# Designing a minibinder for a maltogenic amylase C-terminal domain-containing protein

The target is a maltogenic amylase C-terminal domain-containing protein from Enterococcus.

Target sequence: MPVGNTEEINVEAALAAQNSLFYTYQKLIELRKELPVIVYGKYQVIETEEPNVLAYLRSLKKQKILVVVNFSDQKTTFPIGKYRVKQVLIQNYKKKITNNLLPYEAFSALIY

Starting binder sequence: MDAEKLISKELKELAKKNGTKLVVKRSSKESFILFIILKDKKGKKSPAATFLEYKEEELKELLKHIKKKLKKIIKKNQ

Computed backbone of the complex, before any changes:
């Protein structure tokens, strides 16, 4: 039956695409099993000095997730030192999170 | 069906001009997931980390804020 081969090929291709939307969605599904703040957290905007940076929180009890997005094609900054990062959840660059945001850099992180 | 309508034509065009794609998926009867897809430094797209669930009103406010940011970015680049 060709169905089994089709499913195997589709799963393998999706797993190989590390930055694909499908891989990110799988990671979100796993994360929300452990982090109810992903589903139920209250939304709060963080005002940023840099106009091209979107930042916000999701909060539930003591769990907090920080999301930061640089929407521009130029380097910019976000004062990550104001926060204590517990765990980076998803990021689109392979680098440590610093005050310096590369073009289009985005991440989400669990914070204390 | 209704998830796609949450992103207005204007917001879709603003995002496209910035090389950004916004994707909304329904997660449950009452919640949605927003993906923000951005380019990397080589112009390839990679997913951004806005992977939380939102009630419709919270998502509308976030989308409104994204629209404001995109308008400012595009105006500066003109």
């Amino acid at each position: 039956m060709p169905v089994g081969n089709t499913e195997e090929i589709n799963v393998e291709a999706a797993l190989a695409a590390q930055n694909s939307l499908f891989y990110t969605y799988q990671k979100l599904i796993e994360l929300r099993k452990e982090l109810p703040v992903i589903v139920y957290g209250k939304y709060q905007v963080i005002e940023t000095e840099e106009p091209n940076v979107l930042a916000y929180l999701r909060s539930l009890k003591k769990q907090k997730i920080l999301v930061v997005v640089n929407f521009s094609d130029q380097k910019t900054t976000f004062p990550i030192g104001k926060y204590r990062v517990k765990q980076v959840l998803i990021q689109n660059y392979k680098k440590k999170i610093t005050n310096n945001l590369l073009p289009y850099e985005a991440f989400s992180a669990l914070i204390y | 069906m209704d998830a796609e309508k949450l992103i207005s034509k204007e917001l879709k065009e603003l995002a496209k001009k910035n090389g950004t794609k916004l994707v909304v998926k329904r997660s449950s009867k009452e919640s949605f997931i927003l993906f923000i897809i951005l380019k990397d430094k080589k112009g390839k797209k990679s997913p951004a980390a806005t992977f939380l669930e939102y009630k419709e009103e919270e998502l509308k406010e976030l989308l409104k804020h994204i629209k404001k940011k995109l308008k400012k970015i595009i105006k500066k680049n003109q």

Every structure and change in binding described here is a computed prediction, and none has been measured.

## The binder's third strand and the target's Phe71

What does mutating the binder's phenylalanine 51 to asparagine do to the interaction? The model predicts nothing notable, so the starting design remains the reference. The third-strand ring lies against the target's Thr24, Leu28 and Ile90, whereas the small, polar asparagine only grazes Leu28. These contacts look useful but seem dispensable here.

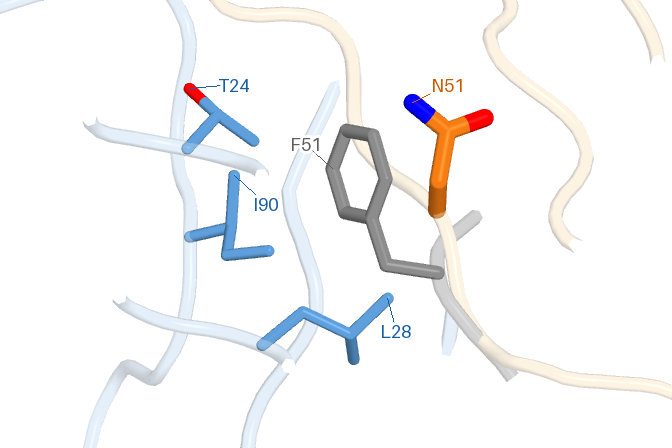
Phenylalanine 51 to asparagine, with the old side chain in gray, the new in orange and the target's Thr24, Leu28 and Ile90 in blue. Each close-up shows one of several predicted models, with close polar atoms joined by dashes; some don't hold up in repeat predictions, and the text doesn't count them.

Do asparagine 18 to tyrosine and leucine 70 to isoleucine make the binder less effective? Yes, by prediction, and both are dropped. In the first helix, Tyr18 keeps a hydrogen bond to the backbone of the target's Phe71 and adds packing there, but loses the backbone hydrogen bond to the target's Tyr104. Position 70, in the second helix, touches Phe71 either way. Added bulk or altered branching may disturb the fit.

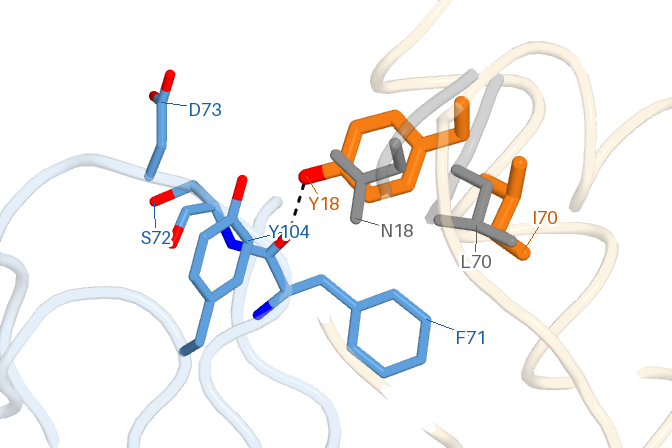
Asparagine 18 to tyrosine and leucine 70 to isoleucine, near the target's Phe71 and Tyr104.

Is a variant with leucine 52 to histidine and isoleucine 66 to glutamate stronger, weaker or unchanged? It is predicted to be far weaker, and the reference stands. The binder's Leu52 meets the target's Ile38, Arg58 and Ile65, while its Ile66 meets Leu54 and Phe71. The variant cannot be placed reliably, so its contacts are unknown. Polar groups on these largely hydrophobic patches are a plausible cause, though either mutation could be responsible.

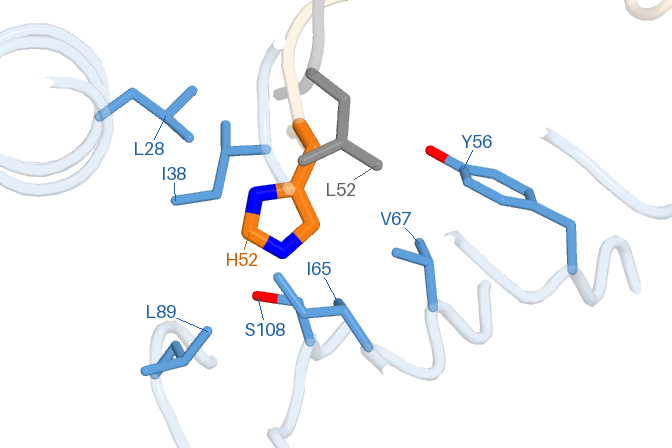
Leucine 52 to histidine, with the target's Ile38, Tyr56 and Ile65.

What should we expect from lysine 39 to proline with isoleucine 73 to valine? Binding is expected to improve, and this variant becomes the reference. Both positions keep their target partners: Tyr104 for 39, and Asn52 and Phe71 for 73. The binder's Lys69 gains packing against the target's Leu54 and Phe71, and its Lys72 reaches Pro51. The smaller valine may let the second helix settle closer, or proline may stiffen the second strand.

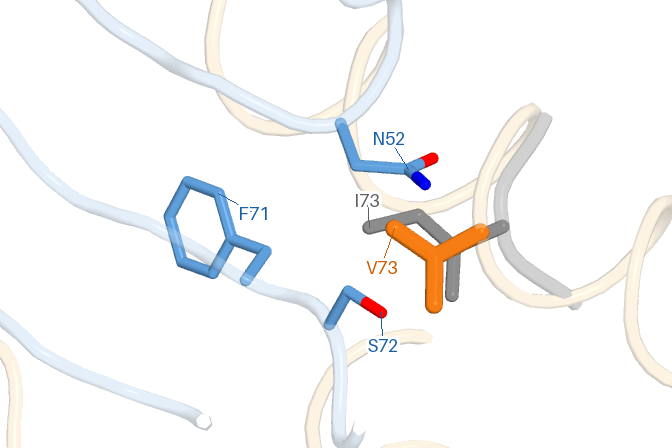
Isoleucine 73 to valine, beside the target's Asn52, Phe71 and Ser72.

## The second strand, the loop after it and their neighbors

How is binding affected by phenylalanine 35 to lysine with histidine 65 to tyrosine? Negatively, in the model, so neither is kept. The binder's Phe35 rests on the target's Leu21, Thr24 and Tyr25; lysine retains only Tyr25, to which it hydrogen bonds. Tyr65 meets the target's Val45 and Leu54, as histidine does. A charge beside a hydrophobic patch may be costly, but so may the larger ring at 65.

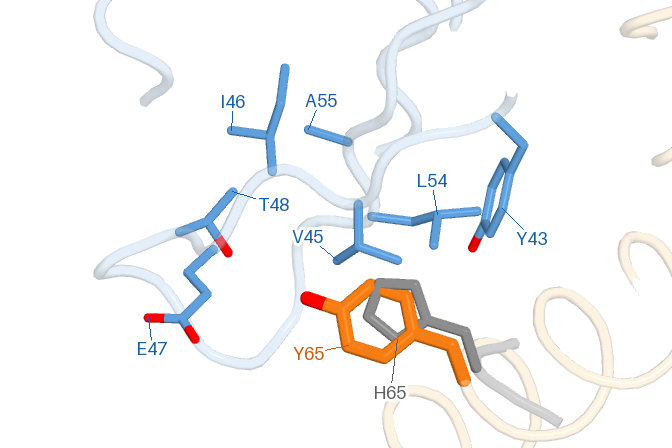
Histidine 65 to tyrosine, near the target's Tyr43, Val45 and Leu54.

What do serine 46 to aspartate and alanine 48 to leucine do to the interaction? It is predicted to hold steady, leaving the reference as it is. Both original loop residues only brush the target. Asp46 now sits against the target's Ser20, and Leu48 reaches its Asn92 and Ala106, but the extra contact brings no evident benefit.

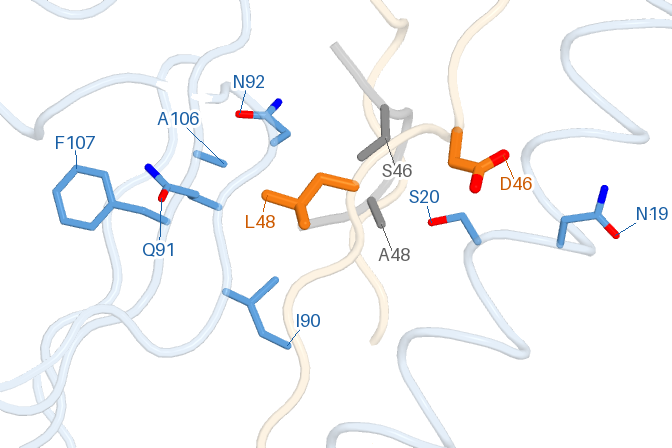
Serine 46 to aspartate and alanine 48 to leucine, with the target's Ser20, Asn92 and Ala106.

Do alanine 49 to leucine and lysine 72 to methionine make the binder less effective? No, it is modelled as about equally effective, and neither is adopted. At the start of the third strand, alanine skims the target's Ile90 and Ala106, while leucine settles against Gln91, Asn92 and Ala106. Met72 keeps lysine's contact with the target's Pro51. The binder's Pro47 loses the target's Ser20, perhaps offsetting any gain.

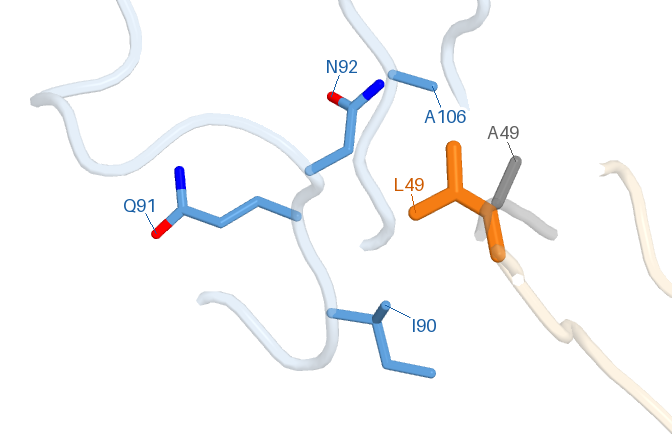
Alanine 49 to leucine, beside the target's Ile90, Gln91, Asn92 and Ala106.

Where do asparagine 18 to serine and phenylalanine 35 to leucine belong: stronger, weaker or no change? The prediction is no change, and the reference stays. Ser18 gives up the hydrogen bonds to the target's Phe71 and Tyr104, and Leu35 keeps only the target's Leu21. Those bonds and the aromatic ring therefore appear optional, so losing the Tyr104 bond is an unconvincing explanation for the Tyr18 variant's decline.

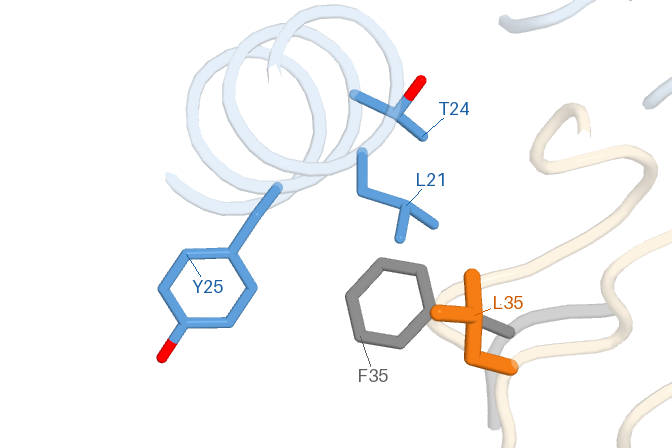
Phenylalanine 35 to leucine, facing the target's Leu21, Thr24 and Tyr25.

## The target's Tyr43 and Tyr56, and the binder's loop

What is the expected effect of tyrosine 54 to methionine? Essentially none, so tyrosine stays. At the end of the third strand, it hydrogen bonds to the target's Tyr56 and lies against Tyr56 and Arg58. Methionine cannot supply that hydroxyl, but keeps Arg58 and picks up the target's Tyr43. Its long, flexible chain may compensate through packing.

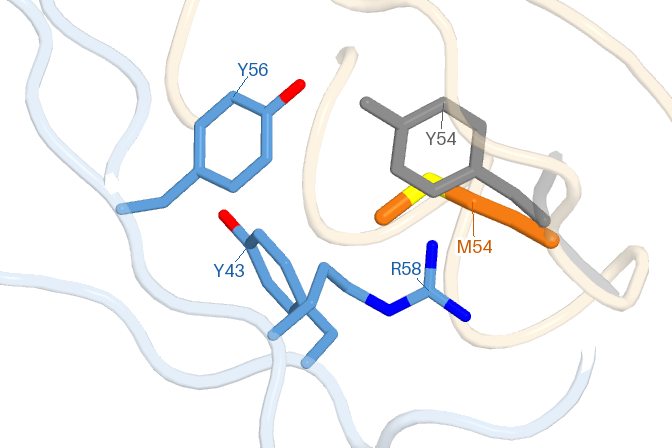
Tyrosine 54 to methionine, with the target's Tyr43, Tyr56 and Arg58.

How is binding affected by lysine 45 to leucine? Positively, according to the model, and this becomes the reference. Neither side chain at this loop position touches the target consistently. Elsewhere, the binder's Thr20, Pro47 and Ala48 gain the target's Tyr104, Thr24 and Asn92, respectively, while Lys69 loses Phe71. The benefit is probably indirect, perhaps through the way the loop sits.

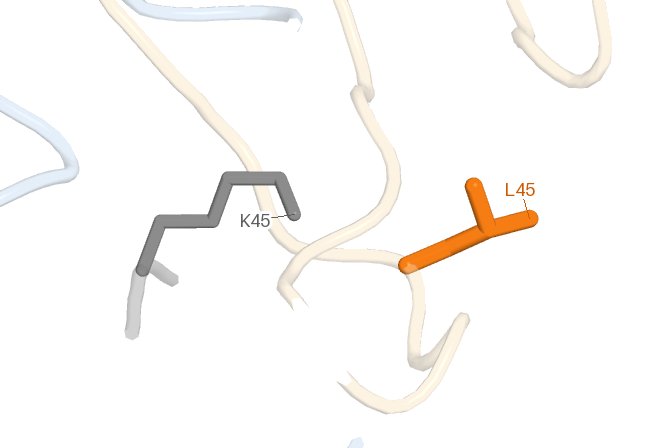
Lysine 45 to leucine, with the old binder laid onto the new pose and no target residue close enough to draw.

What do leucine 62 to phenylalanine and valine 73 to isoleucine do to the interaction? They are predicted to loosen it and are left behind. Both second-helix positions keep their target partners, which for 62 are Tyr43, Leu54 and Tyr56. However, the binder's Glu58 loses the target's Tyr43, and its Lys69 loses a hydrogen bond to Thr48. Larger side chains may shift the helix. Isoleucine's return fits a preference for valine at 73 without isolating it.

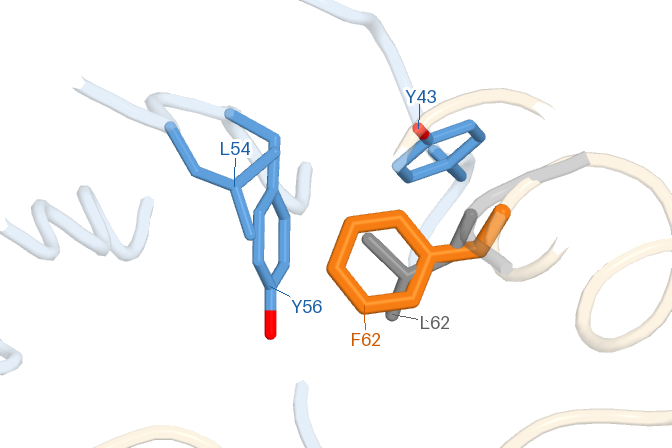
Leucine 62 to phenylalanine, among the target's Tyr43, Leu54 and Tyr56.

Do leucine 62 to glutamate and lysine 76 to glutamine make the binder less effective? Yes, in the prediction, so the reference is retained. Glu62 hydrogen bonds to the target's Tyr43 and still touches Tyr56, but loses Leu54. Gln76 hydrogen bonds to the target's Asn52, which lysine hardly reaches. The new bonds may not repay putting a charge on a hydrophobic patch, though the pairing leaves the cause uncertain.

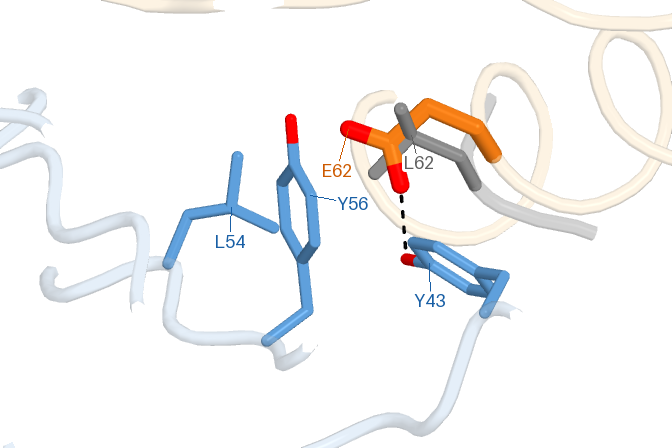
Leucine 62 to glutamate, beside the target's Tyr43, Leu54 and Tyr56.

## The two ends of the third strand

Do alanine 48 to proline and threonine 50 to methionine give a stronger binder, a weaker one or no change? A stronger one is predicted, and it becomes the reference. Thr50 makes only glancing contact, whereas methionine extends across the target's Val67, Ile90, Ala106, Phe107 and Ser108, a mostly hydrophobic surface suited to its chain. Position 48 trades the target's Asn92 for Thr24, and the binder's Ala49 takes up Asn92. Both fuller packing and a stiffer loop could contribute.

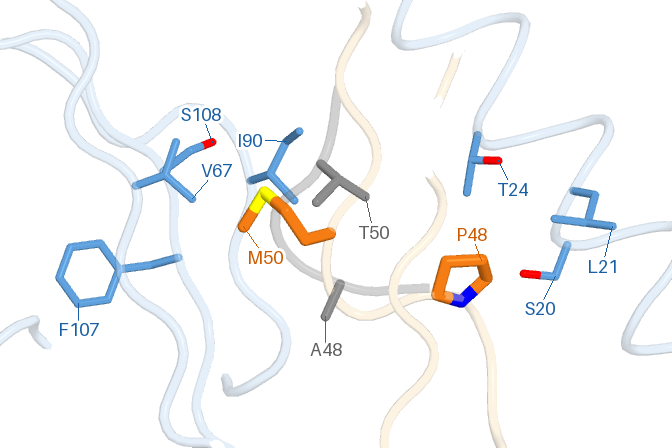
Alanine 48 to proline and threonine 50 to methionine, with the target's Thr24, Val67, Ile90, Phe107 and Ser108.

What should we expect from lysine 21 to valine with tyrosine 54 to glutamate? Binding is expected to diminish, so both are discarded. Position 21, in the first strand, has no lasting target contact in either form. Glu54 loses the hydrogen bond to the target's Tyr56 and scarcely meets Arg58, despite their opposite charges. Position 54 is the likelier cause, but an indirect effect of Val21 remains possible.

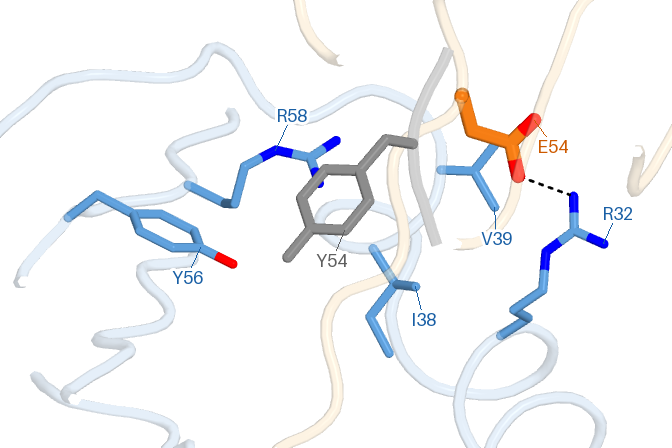
Tyrosine 54 to glutamate, near the target's Tyr56 and Arg58.

How is binding affected by proline 48 to serine? The computed effect is negative, and proline stays. Serine leaves the target's Thr24 for Asn92, while the binder's Ala49, Met50 and Leu52 lose the target's Asn92, Ser108 and Ile90, respectively. This lone mutation shows that position 48 matters in this reference, perhaps because proline's constrained backbone positions the following strand.

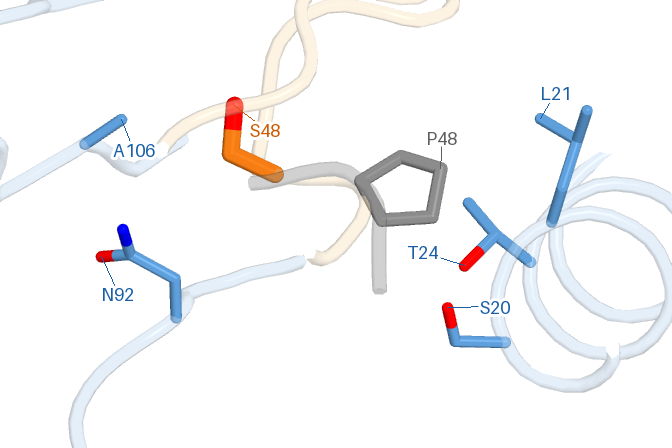
Proline 48 to serine, with the target's Thr24 and Asn92.

What does tyrosine 54 to leucine do to the interaction? It is predicted to loosen it greatly, and the reference stands. Leucine touches the target's Tyr43 but loses both Tyr56 and Arg58, and the binder's Ser27 loses its hydrogen bond to the target's Arg32. Methionine is tolerated without the Tyr56 bond, albeit in an earlier reference, so packing along Arg58 may be what leucine and glutamate both lack.

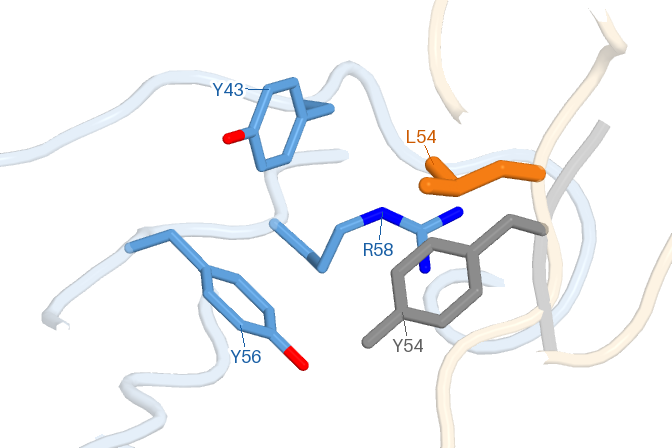
Tyrosine 54 to leucine, beside the target's Tyr43, Tyr56 and Arg58.

## The whole interface

The best design carries lysine 39 to proline, lysine 45 to leucine, alanine 48 to proline, threonine 50 to methionine and isoleucine 73 to valine. It is predicted to bind far better than the start, with a confidently modelled interface.

Final binder sequence: MDAEKLISKELKELAKKNGTKLVVKRSSKESFILFIILPDKKGKLSPPAMFLEYKEEELKELLKHIKKKLKKVIKKNQ

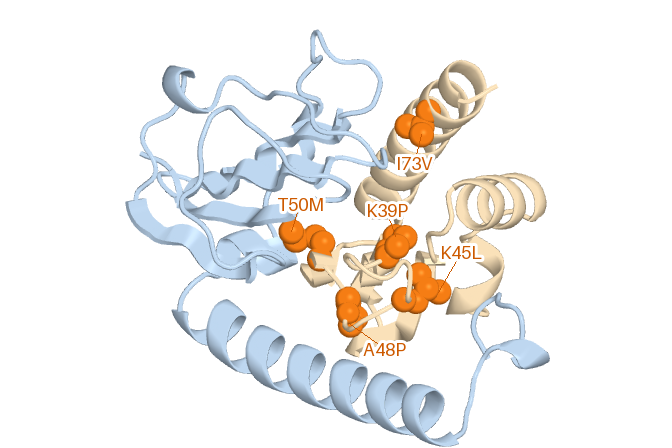
The final complex, with the target pale blue, the binder pale orange and side chains that differ from the start as orange spheres.

So what does this target want? The predictions favor a third strand with a long hydrophobic residue at 50, reaching the target's Val67, Ile90 and Phe107, and tyrosine or possibly methionine at 54, against its Arg58. The binder's Glu53 forms a salt bridge with the target's Arg32, though it is untested. In the loop, they favor leucine over lysine at 45 and proline over serine at 48.

Along the second helix, they favor moderately sized hydrophobic residues: Leu62 against the target's Tyr43, Leu54 and Tyr56, and Ile66, Leu70 and Val73 around its Phe71. These preferences, like those for Pro39, Met50 and Leu52, rest on paired mutations. The binder's Phe51 appears more forgiving.

The predictions argue most directly against leucine at 54 and serine at 48. Less certainly, they discourage charges at 35, 54, 62 and 66, histidine at 52, and larger rings at 18, 62 and 65.